Nanobody variants against a Bacillus fascin-like domain-containing protein

The target is a fascin-like domain-containing protein from Bacillus, or one domain of it: MYNSLNTYNQSPQDRLEYEHVYRQFKVISIRDDAGKYANAEGGWLFTNRDAVGSWESFTLIPITWESGNKYALRAANNNFVSADYGSGGGLVANRIWIGPQEQFTFQPVNIGGRRKFVIISSNGKYVSADHKKNNQLIADRNAVGPWEQFDIYGL

The starting nanobody, numbered sequentially along its chain, is: DVQLVESGGGLVQPGGSLRLSCAASGFTFDDVALSWFRQAPGKEREFIGAIRTSDGSTYYAVSEKGRFTISRDNSKNTLYLQMNSLRPEDTAVYYCAALIIQAVGGVLVFSKYWGQGTLVTVSS

Structure prediction before any mutation:
């Protein structure tokens, strides 16, 4: 129930419960340049949904042991999203640990007066909604074009 | 205070087996990510695999090819690594690690904790 950590204003009633803790992080949705939402149903991430449900919602988790505003993303299946280099950088929600492949940077950019985001994997590649690969999210780009610019809600 | 203490390392012949233990204290094994890493001399620390304590789900680095099995005993707060078909290139210091959600300055974050390591030597 309560854990014994005394890290927050010394109130024992505010102590963390592990199941409850995940609900306290920000929840985001990610929309590609075609107006479609990313989803992790089936594990691999594709931007092919018109609405935001559980599979289009990702828990955004800050990382303390890295500099540079790194985050992990937790999908509805309770797994962390990974940029899987063995598959060419495809994003997949199948990891239980947070290593380099599970850490992302969200960099704001201004496009025509509108706030967009670029998503950067740990090896410096930009995440792309690859419309030639059925809208798969893939961290394999060296430059930012329209497919690498996202709307991110919940930030 | 979070503590992770590895044990069970030692000298083993090629083709042999060894089971490592990681005794944890200072947190509960309810819904925690735990992992094994290793570091050979002169190399970076290498991920072996991880387990989610709540349901026992595992994920392994592809390089292990099914020779290693991660398990846990929540009642003993202990993580295990079963290593089979050991090779000289498996010689390394083996570390366990935990990801724990903590409030730091009023903000919830993941924090990572490491054990001190246990040496495994695979040699004829």
């Amino acid at each position: 129930m309560y854990n014994s950590l005394n890290t927050y204003n010394q109130s024992p009633q505010d102590r963390l419960e592990y199941e409850h803790v995940y609900r306290q992080f920000k929840v985001i949705s990610i929309r590609d340049d075609a107006g479609k939402y990313a989803n992790a149903e089936g594990g691999w991430l594709f931007t092919n949904r018109d609405a935001v449900g559980s599979w289009e919602s990702f828990t955004l988790i800050p990382i303390t042991w890295e500099s540079g505003n790194k985050y992990a993303l937790r999908a509805a299946n309770n797994n962390f999203v990974s940029a899987d280099y063995g598959s060419g950088g495809g994003l997949v929600a199948n990891r239980i640990w947070i290593g380099p492949q599970e850490q992302f940077t969200f960099q704001p950019v201004n496009i025509g007066g509108r706030r967009k985001f670029v998503i950067i994997s740990s090896n410096g590649k930009y995440v792309s909604a690859d419309h030639k690969k059925n809208n798969q999210l893939i961290a394999d780009r060296n430059a930012v074009g329209p497919w690498e610019q996202f709307d991110i809600y919940g930030l | 205070d979070v503590q992770l203490v590895e044990s069970g390392g030692g000298l083993v012949q090629p083709g042999g087996s060894l089971r490592l233990s990681c005794a944890a204290s200072g947190f509960t094994f309810d819904d925690v990510a735990l992992s094994w890493f290793r570091q050979a001399p002169g190399k970076e620390r290498e991920f072996i695999g991880a387990i989610r304590t709540s349901d026992g789900s595992t994920y392994y680095a592809v390089s292990e090819k099914g020779r290693f099995t991660i398990s846990r005993d929540n009642s003993k707060n202990t993580l295990y690594l079963q290593m089979n078909s050991l090779r000289p290139e498996d010689t390394a210091v083996y570390y366990c690690a935990a990801l724990i959600i903590q409030a730091v300055g009023g903000v919830l974050v993941f924090s990572k904790y490491w054990g001190q390591g246990t040496l495994v030597t695979v040699s004829s």

All structures and binding effects here are computed predictions, not measurements.

Problem: If the binder carries the CDR3 mutation lysine 112 to valine, does its predicted binding get stronger?

Solution: No, it weakens. Both side chains rest against the target's loop residues Trp65 and Trp97, but with valine the binder shifts. Its Leu99 gains target Phe80, while target Phe25 trades binder Ile101 for Phe110. Valine may be too short to replace lysine's long hydrocarbon stem.

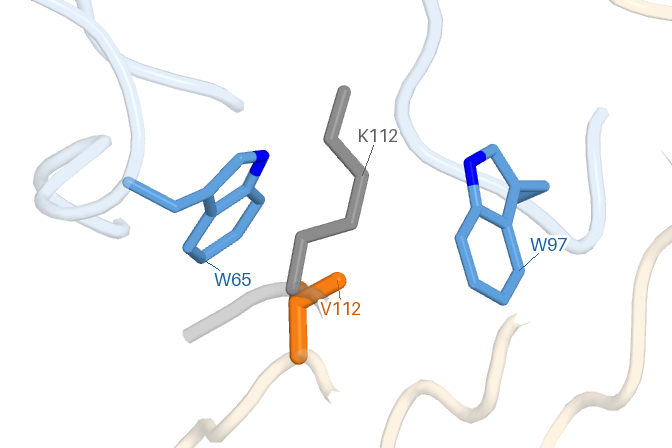
Lysine 112 to valine, with the old side chain gray, the new one orange, and target Trp65 and Trp97 blue. Dashes in these pictures mark polar contacts in a single prediction; a bond that most other predictions lack is treated as absent in the text.

Problem: Is the design with leucine 34 to methionine, in CDR1, worse at binding than the parent sequence?

Solution: No, it is predicted to be far better, and it becomes the parent sequence. Either residue only grazes target Trp97, so direct contact does not explain the gain. Binder Ser111 acquires a hydrogen bond to target Thr64, which suggests that flexible methionine helps indirectly, by letting CDR3 settle differently.

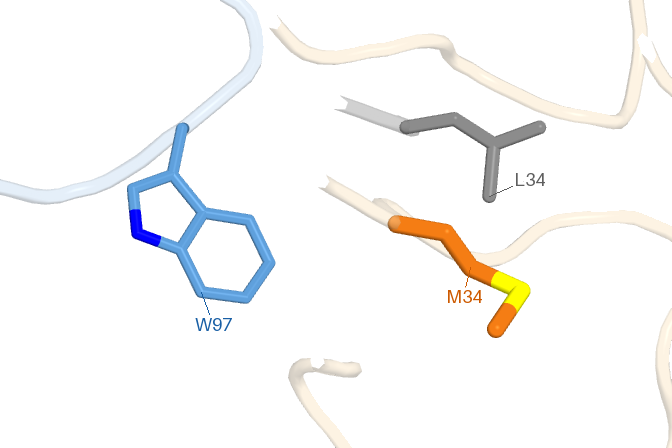
Leucine 34 to methionine, near target Trp97.

Problem: Do leucine 99 to tryptophan and serine 111 to glutamine, both in CDR3, weaken or strengthen the association?

Solution: They greatly weaken the predicted association. In the parent, Leu99 nestles among target Trp65, Trp97 and Ile98, and Ser111 bonds to target Thr64. The variant cannot be placed reliably. Crowding is plausible, but either larger side chain could be responsible.

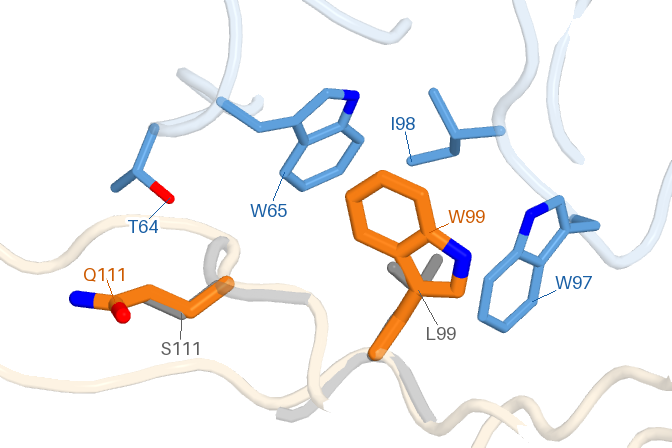
Leucine 99 to tryptophan and serine 111 to glutamine, overlaid on the parent's pose with target Thr64, Trp65, Trp97 and Ile98.

Problem: Is the design with aspartate 31 to phenylalanine, in CDR1, a stronger binder than the parent sequence?

Solution: No, it is predicted to be much weaker. The aspartate lies against target Tyr18. An aromatic ring could in principle stack there, but no dependable binding arrangement emerges, leaving the cause unclear.

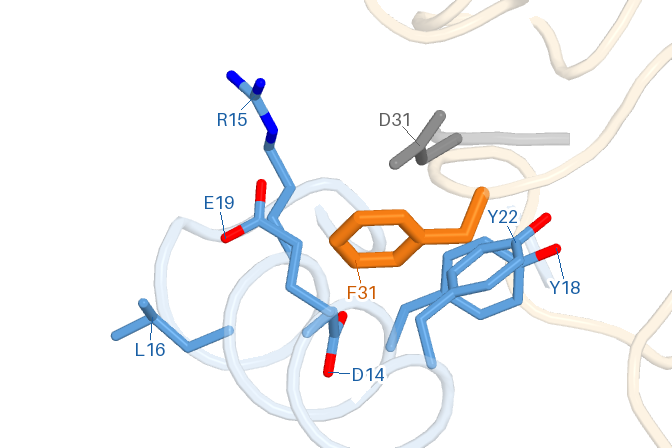
Aspartate 31 to phenylalanine, overlaid on the parent's pose near target Arg15, Tyr18 and Tyr22.

Problem: After tyrosine 59 to leucine, in CDR2, how well does this nanobody bind?

Solution: It is expected to bind far less well. The tyrosine hydrogen-bonds to Arg95 on a target strand and leans on both it and neighboring Ile96. Leucine, lacking the ring and hydroxyl, merely brushes target His20 in a shifted complex, and binder Leu108 loses target Gln24.

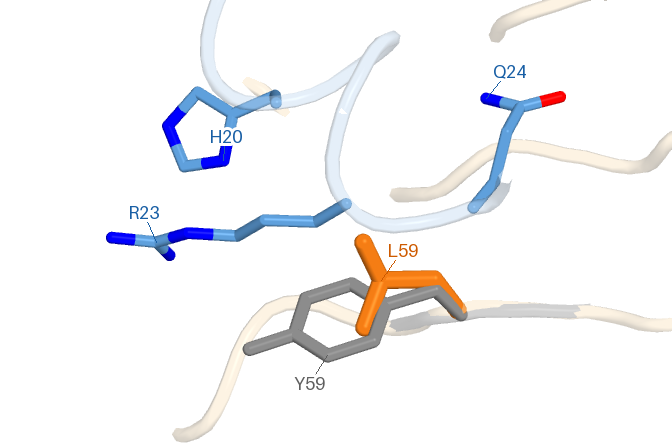
Tyrosine 59 to leucine, with the parent overlaid on the new pose near target His20, Arg23 and Gln24.

Problem: If the binder carries leucine 99 to asparagine, does its binding get stronger?

Solution: No, predicted binding weakens sharply. No trustworthy pose results. Asparagine is close to leucine in size, so its polar amide probably suits the greasy patch of target Trp65, Trp97 and Ile98 poorly.

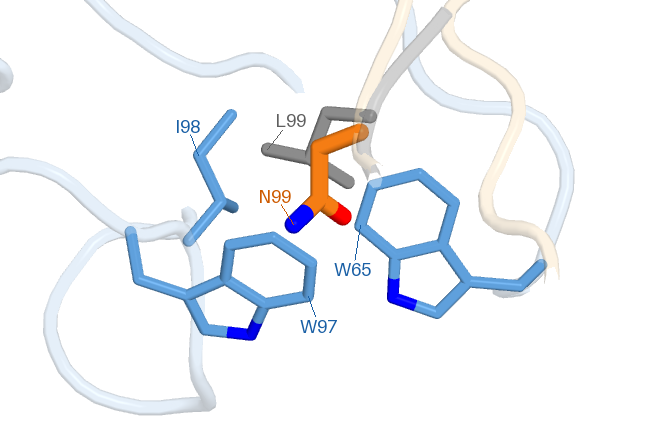
Leucine 99 to asparagine, overlaid on the parent's pose with target Trp65, Trp97 and Ile98.

Problem: Is the design with phenylalanine 29 to methionine and alanine 50 to valine worse at binding than the parent sequence?

Solution: Yes, it is predicted to be far worse, and its placement is uncertain. In the parent, CDR1's Phe29 makes no lasting target contact, while CDR2's Ala50 fits against target Ile96 and Trp97. Valine may crowd that loop, or methionine may unsettle CDR1.

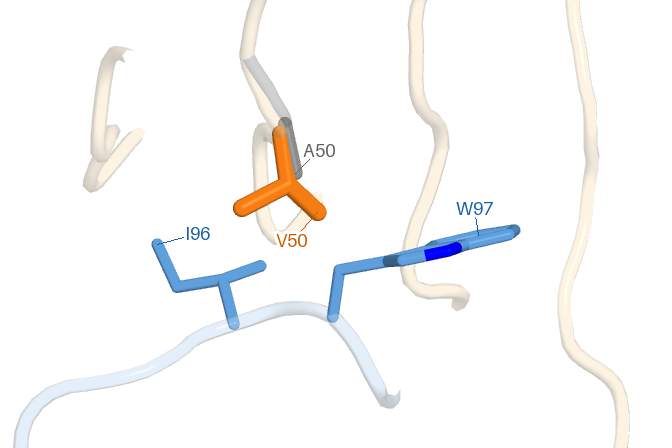
Alanine 50 to valine, overlaid on the parent's pose with target Ile96 and Trp97.

Problem: Do serine 35 to valine and valine 109 to tryptophan weaken or strengthen the association?

Solution: They weaken it severely in the prediction, leaving no reliable pose. In the parent, CDR1's Ser35 meets target Trp97, and CDR3's Val109 meets target Pro62 and Thr64. Both mutations add bulk where space may be tight, and their effects cannot be separated.

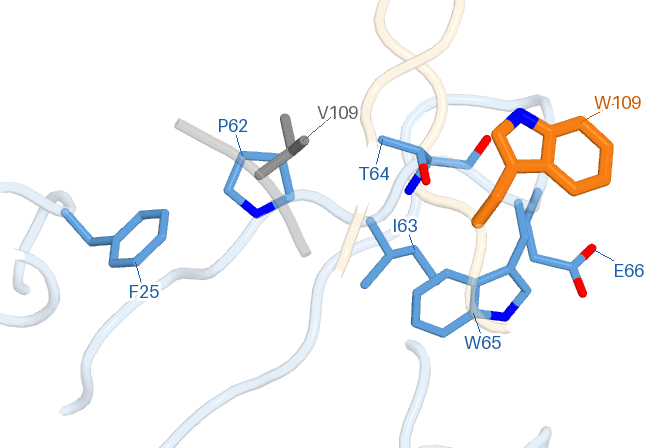
Valine 109 to tryptophan, overlaid on the parent's pose near target Pro62, Thr64 and Trp65.

Problem: Does phenylalanine 110 to tryptophan, in CDR3, make a stronger binder?

Solution: No, it makes a much weaker one in the model. The phenylalanine touches target Tyr22, Ile61, Trp65, Phe80 and Ile98, while its backbone hydrogen-bonds to Pro62 and Thr64. Tryptophan keeps only Tyr22, Ile61 and Phe80. The binder moves, and its Tyr59 and Ser111 lose their hydrogen bonds as its Lys112 leaves target Trp97. The larger ring seems to pry CDR3 away.

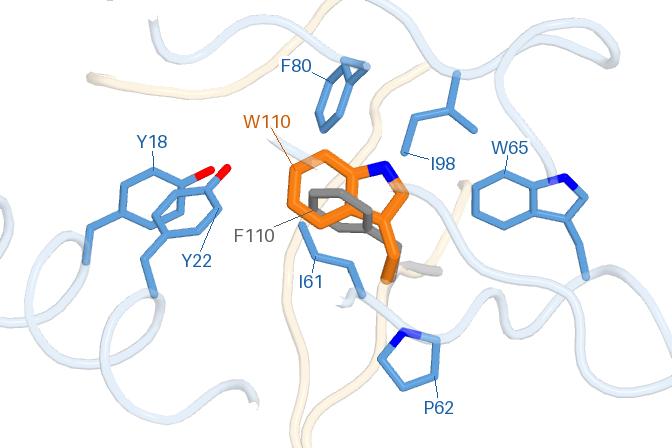
Phenylalanine 110 to tryptophan, among target Tyr22, Ile61, Trp65 and Phe80.

Problem: After isoleucine 51 to tyrosine, in CDR2, how well does the nanobody bind?

Solution: It is predicted to bind less well than before. Both residues only skim target Ile96, so the contacts do not explain the loss.

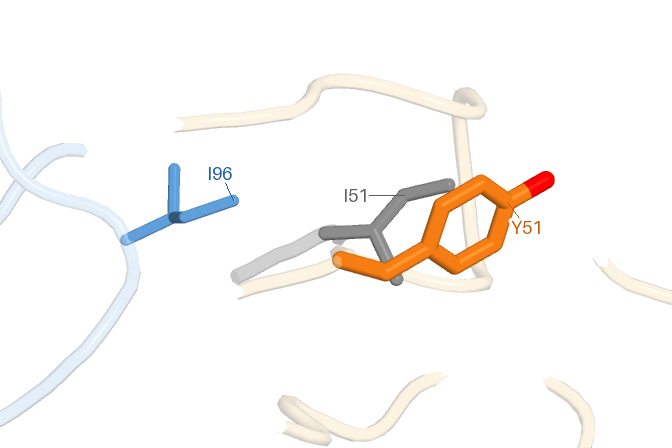
Isoleucine 51 to tyrosine, near target Ile96.

Problem: If CDR1 carries glycine 26 to tyrosine, does binding get stronger?

Solution: No, computed binding weakens. Neither residue touches the target consistently. Glycine may allow a backbone shape that tyrosine resists, though the contacts offer no evidence for this.

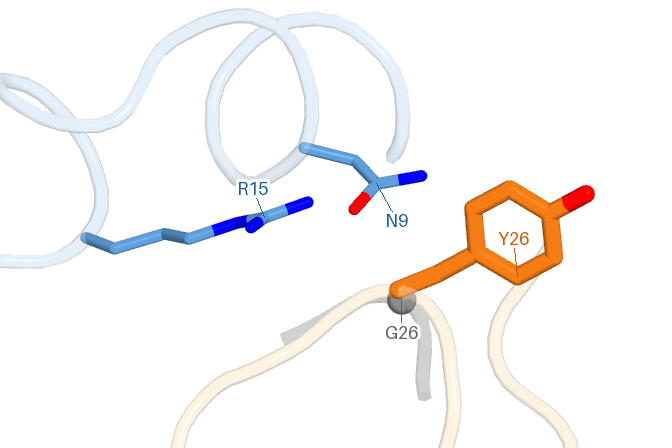
Glycine 26 to tyrosine, with the parent overlaid on the new pose and target Asn9 and Arg15 shown.

Problem: Is the design with aspartate 31 to threonine and serine 111 to arginine worse at binding than the parent sequence?

Solution: Yes, it is modelled as far worse. Threonine keeps the contact with target Tyr18, but arginine loses serine's bond to target Thr64 and only grazes Trp65. In the shifted complex, target Pro62 loses binder Val109 and its backbone bond with binder Phe110, which replaces Ile101 against target Phe25. This hints at trouble from the arginine, although neither mutation is tested alone.

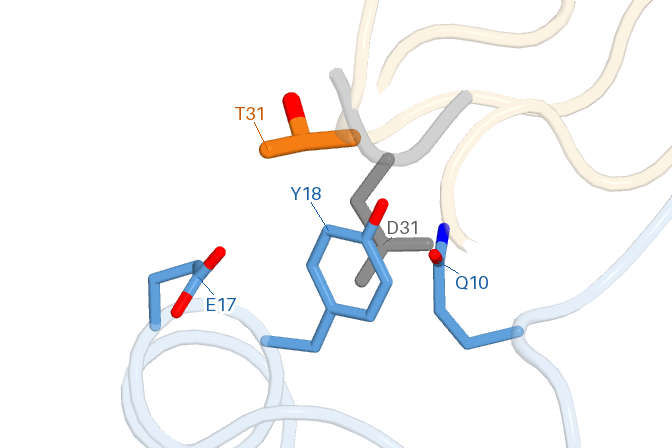
Aspartate 31 to threonine, with the parent overlaid on the new pose near target Gln10, Glu17 and Tyr18.

Problem: Does alanine 33 to methionine, in CDR1, weaken or strengthen the association?

Solution: It greatly weakens the computed association. Alanine sits against target Trp97, whereas methionine finds no stable partner. The binder shifts and its Lys112 also loses Trp97, suggesting that only a small side chain fits here.

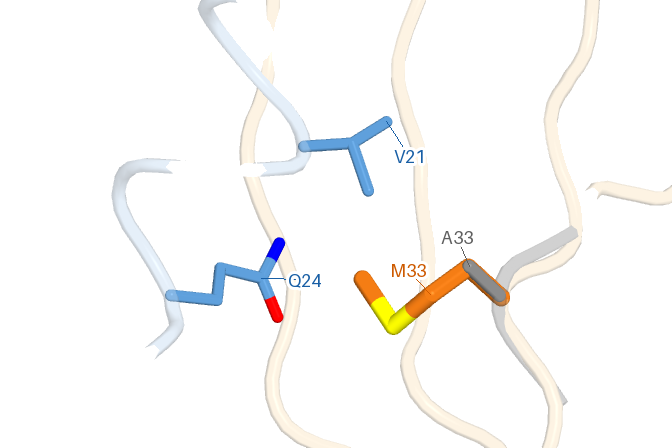
Alanine 33 to methionine, with the parent overlaid on the new pose near target Val21 and Gln24.

Problem: Is the design with serine 57 to isoleucine and tyrosine 59 to arginine, both in CDR2, a stronger binder?

Solution: No, it is predicted to be far weaker, with no convincing placement. The parent's Ser57 hardly reaches target Ile96, while its Tyr59 holds target Arg95. Arginine could repel Arg95, and the earlier leucine result suggests that losing tyrosine is itself costly, but isoleucine may contribute too.

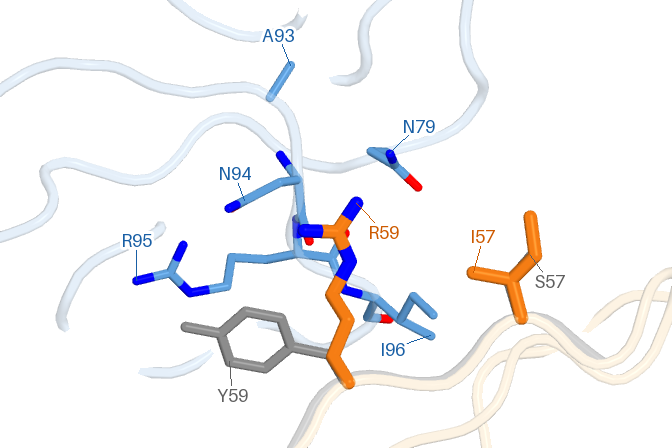
Serine 57 to isoleucine and tyrosine 59 to arginine, overlaid on the parent's pose near target Asn79, Arg95 and Ile96.

Problem: After phenylalanine 110 to valine and lysine 112 to isoleucine, how well does the nanobody bind?

Solution: It is expected to bind better, and both mutations join Met34 in the parent sequence. Binder Val110 keeps the backbone bonds and the contacts with target Ile61 and Trp65, exchanging Tyr22, Phe80 and Ile98 for Phe25. Binder Ile112 still meets target Trp65 and Trp97, perhaps covering them better than the smaller valine does. As the binder shifts, its Leu99 gains target Phe80, its Leu108 gains target Arg23, and its Ile101 loses target Val21. The hydrophobic surfaces may fit more closely, but neither mutation can be credited alone.

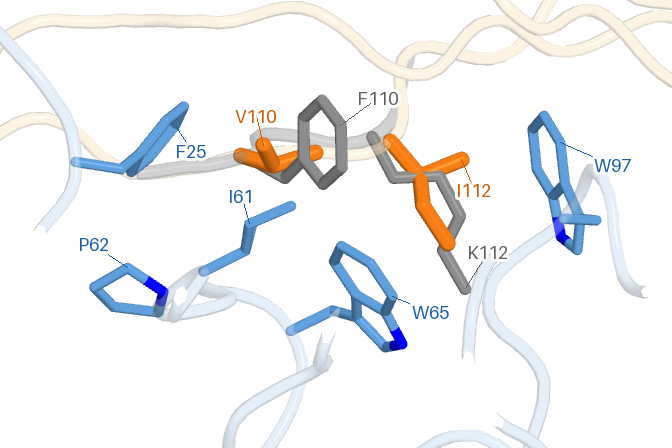
Phenylalanine 110 to valine and lysine 112 to isoleucine, with the earlier binder overlaid on the new pose among target Phe25, Ile61, Trp65 and Trp97.

Problem: If the binder carries arginine 52 to lysine and leucine 99 to phenylalanine, does binding get stronger?

Solution: No, predicted binding falls steeply, and the pose becomes unreliable. In the parent, CDR2's Arg52 hydrogen-bonds to target Asn79 and the backbone of Asn78, while Leu99 touches target Trp65, Phe80, Trp97 and Ile98. Lysine may not reproduce the bonds of arginine's branched tip, and phenylalanine may overfill leucine's space.

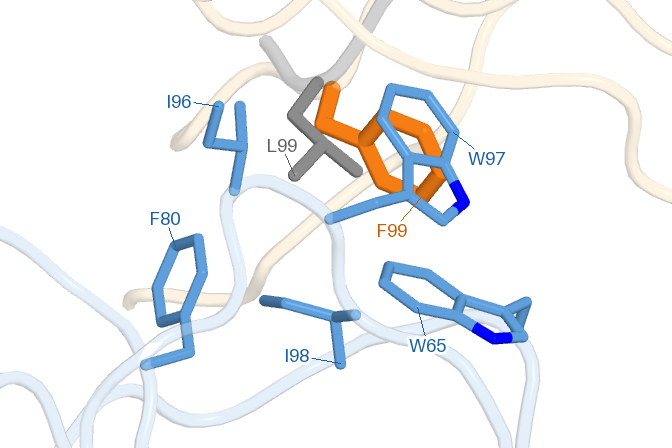
Leucine 99 to phenylalanine, overlaid on the parent's pose with target Trp65, Phe80, Trp97 and Ile98.

The best design of the series carries Met34, Val110 and Ile112, and is predicted to bind far better than the start, with a confidently modelled interface: DVQLVESGGGLVQPGGSLRLSCAASGFTFDDVAMSWFRQAPGKEREFIGAIRTSDGSTYYAVSEKGRFTISRDNSKNTLYLQMNSLRPEDTAVYYCAALIIQAVGGVLVVSIYWGQGTLVTVSS

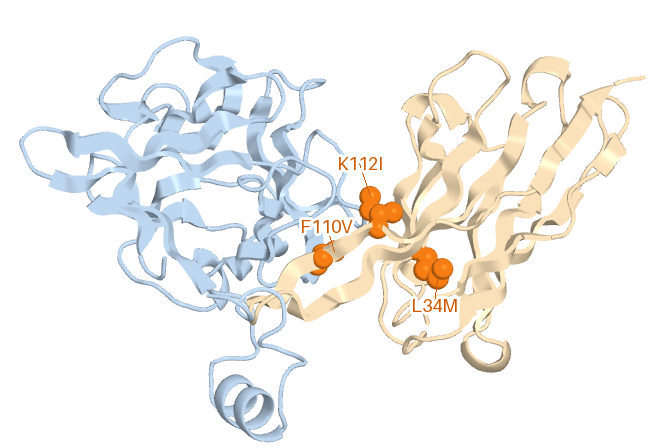
The final complex, with the target pale blue, the binder pale orange and the side chains that differ from the start as orange spheres.

The predictions favor a binder that encloses target Trp97, using small side chains at binder positions 33, 35, 50 and 97 alongside framework Phe37 and Phe47. Around target Trp65, they favor aliphatic side chains: binder Leu99, and Val110 paired with Ile112. Binder Ile101, Leu108 and Val109 extend this surface toward target Phe25 and Pro62, and methionine is preferred to leucine at binder position 34 despite scarcely touching the target.

The favored hydrogen bonds run from binder Arg52 to target Asn78 and Asn79, from binder Tyr59 to target Arg95, from binder Ser111 to target Thr64, and from the binder's backbone at 110 to target Pro62 and Thr64. The predictions argue against adding bulk beside target Trp97 or at binder position 110, making binder position 99 polar, and replacing the side chains that supply these bonds.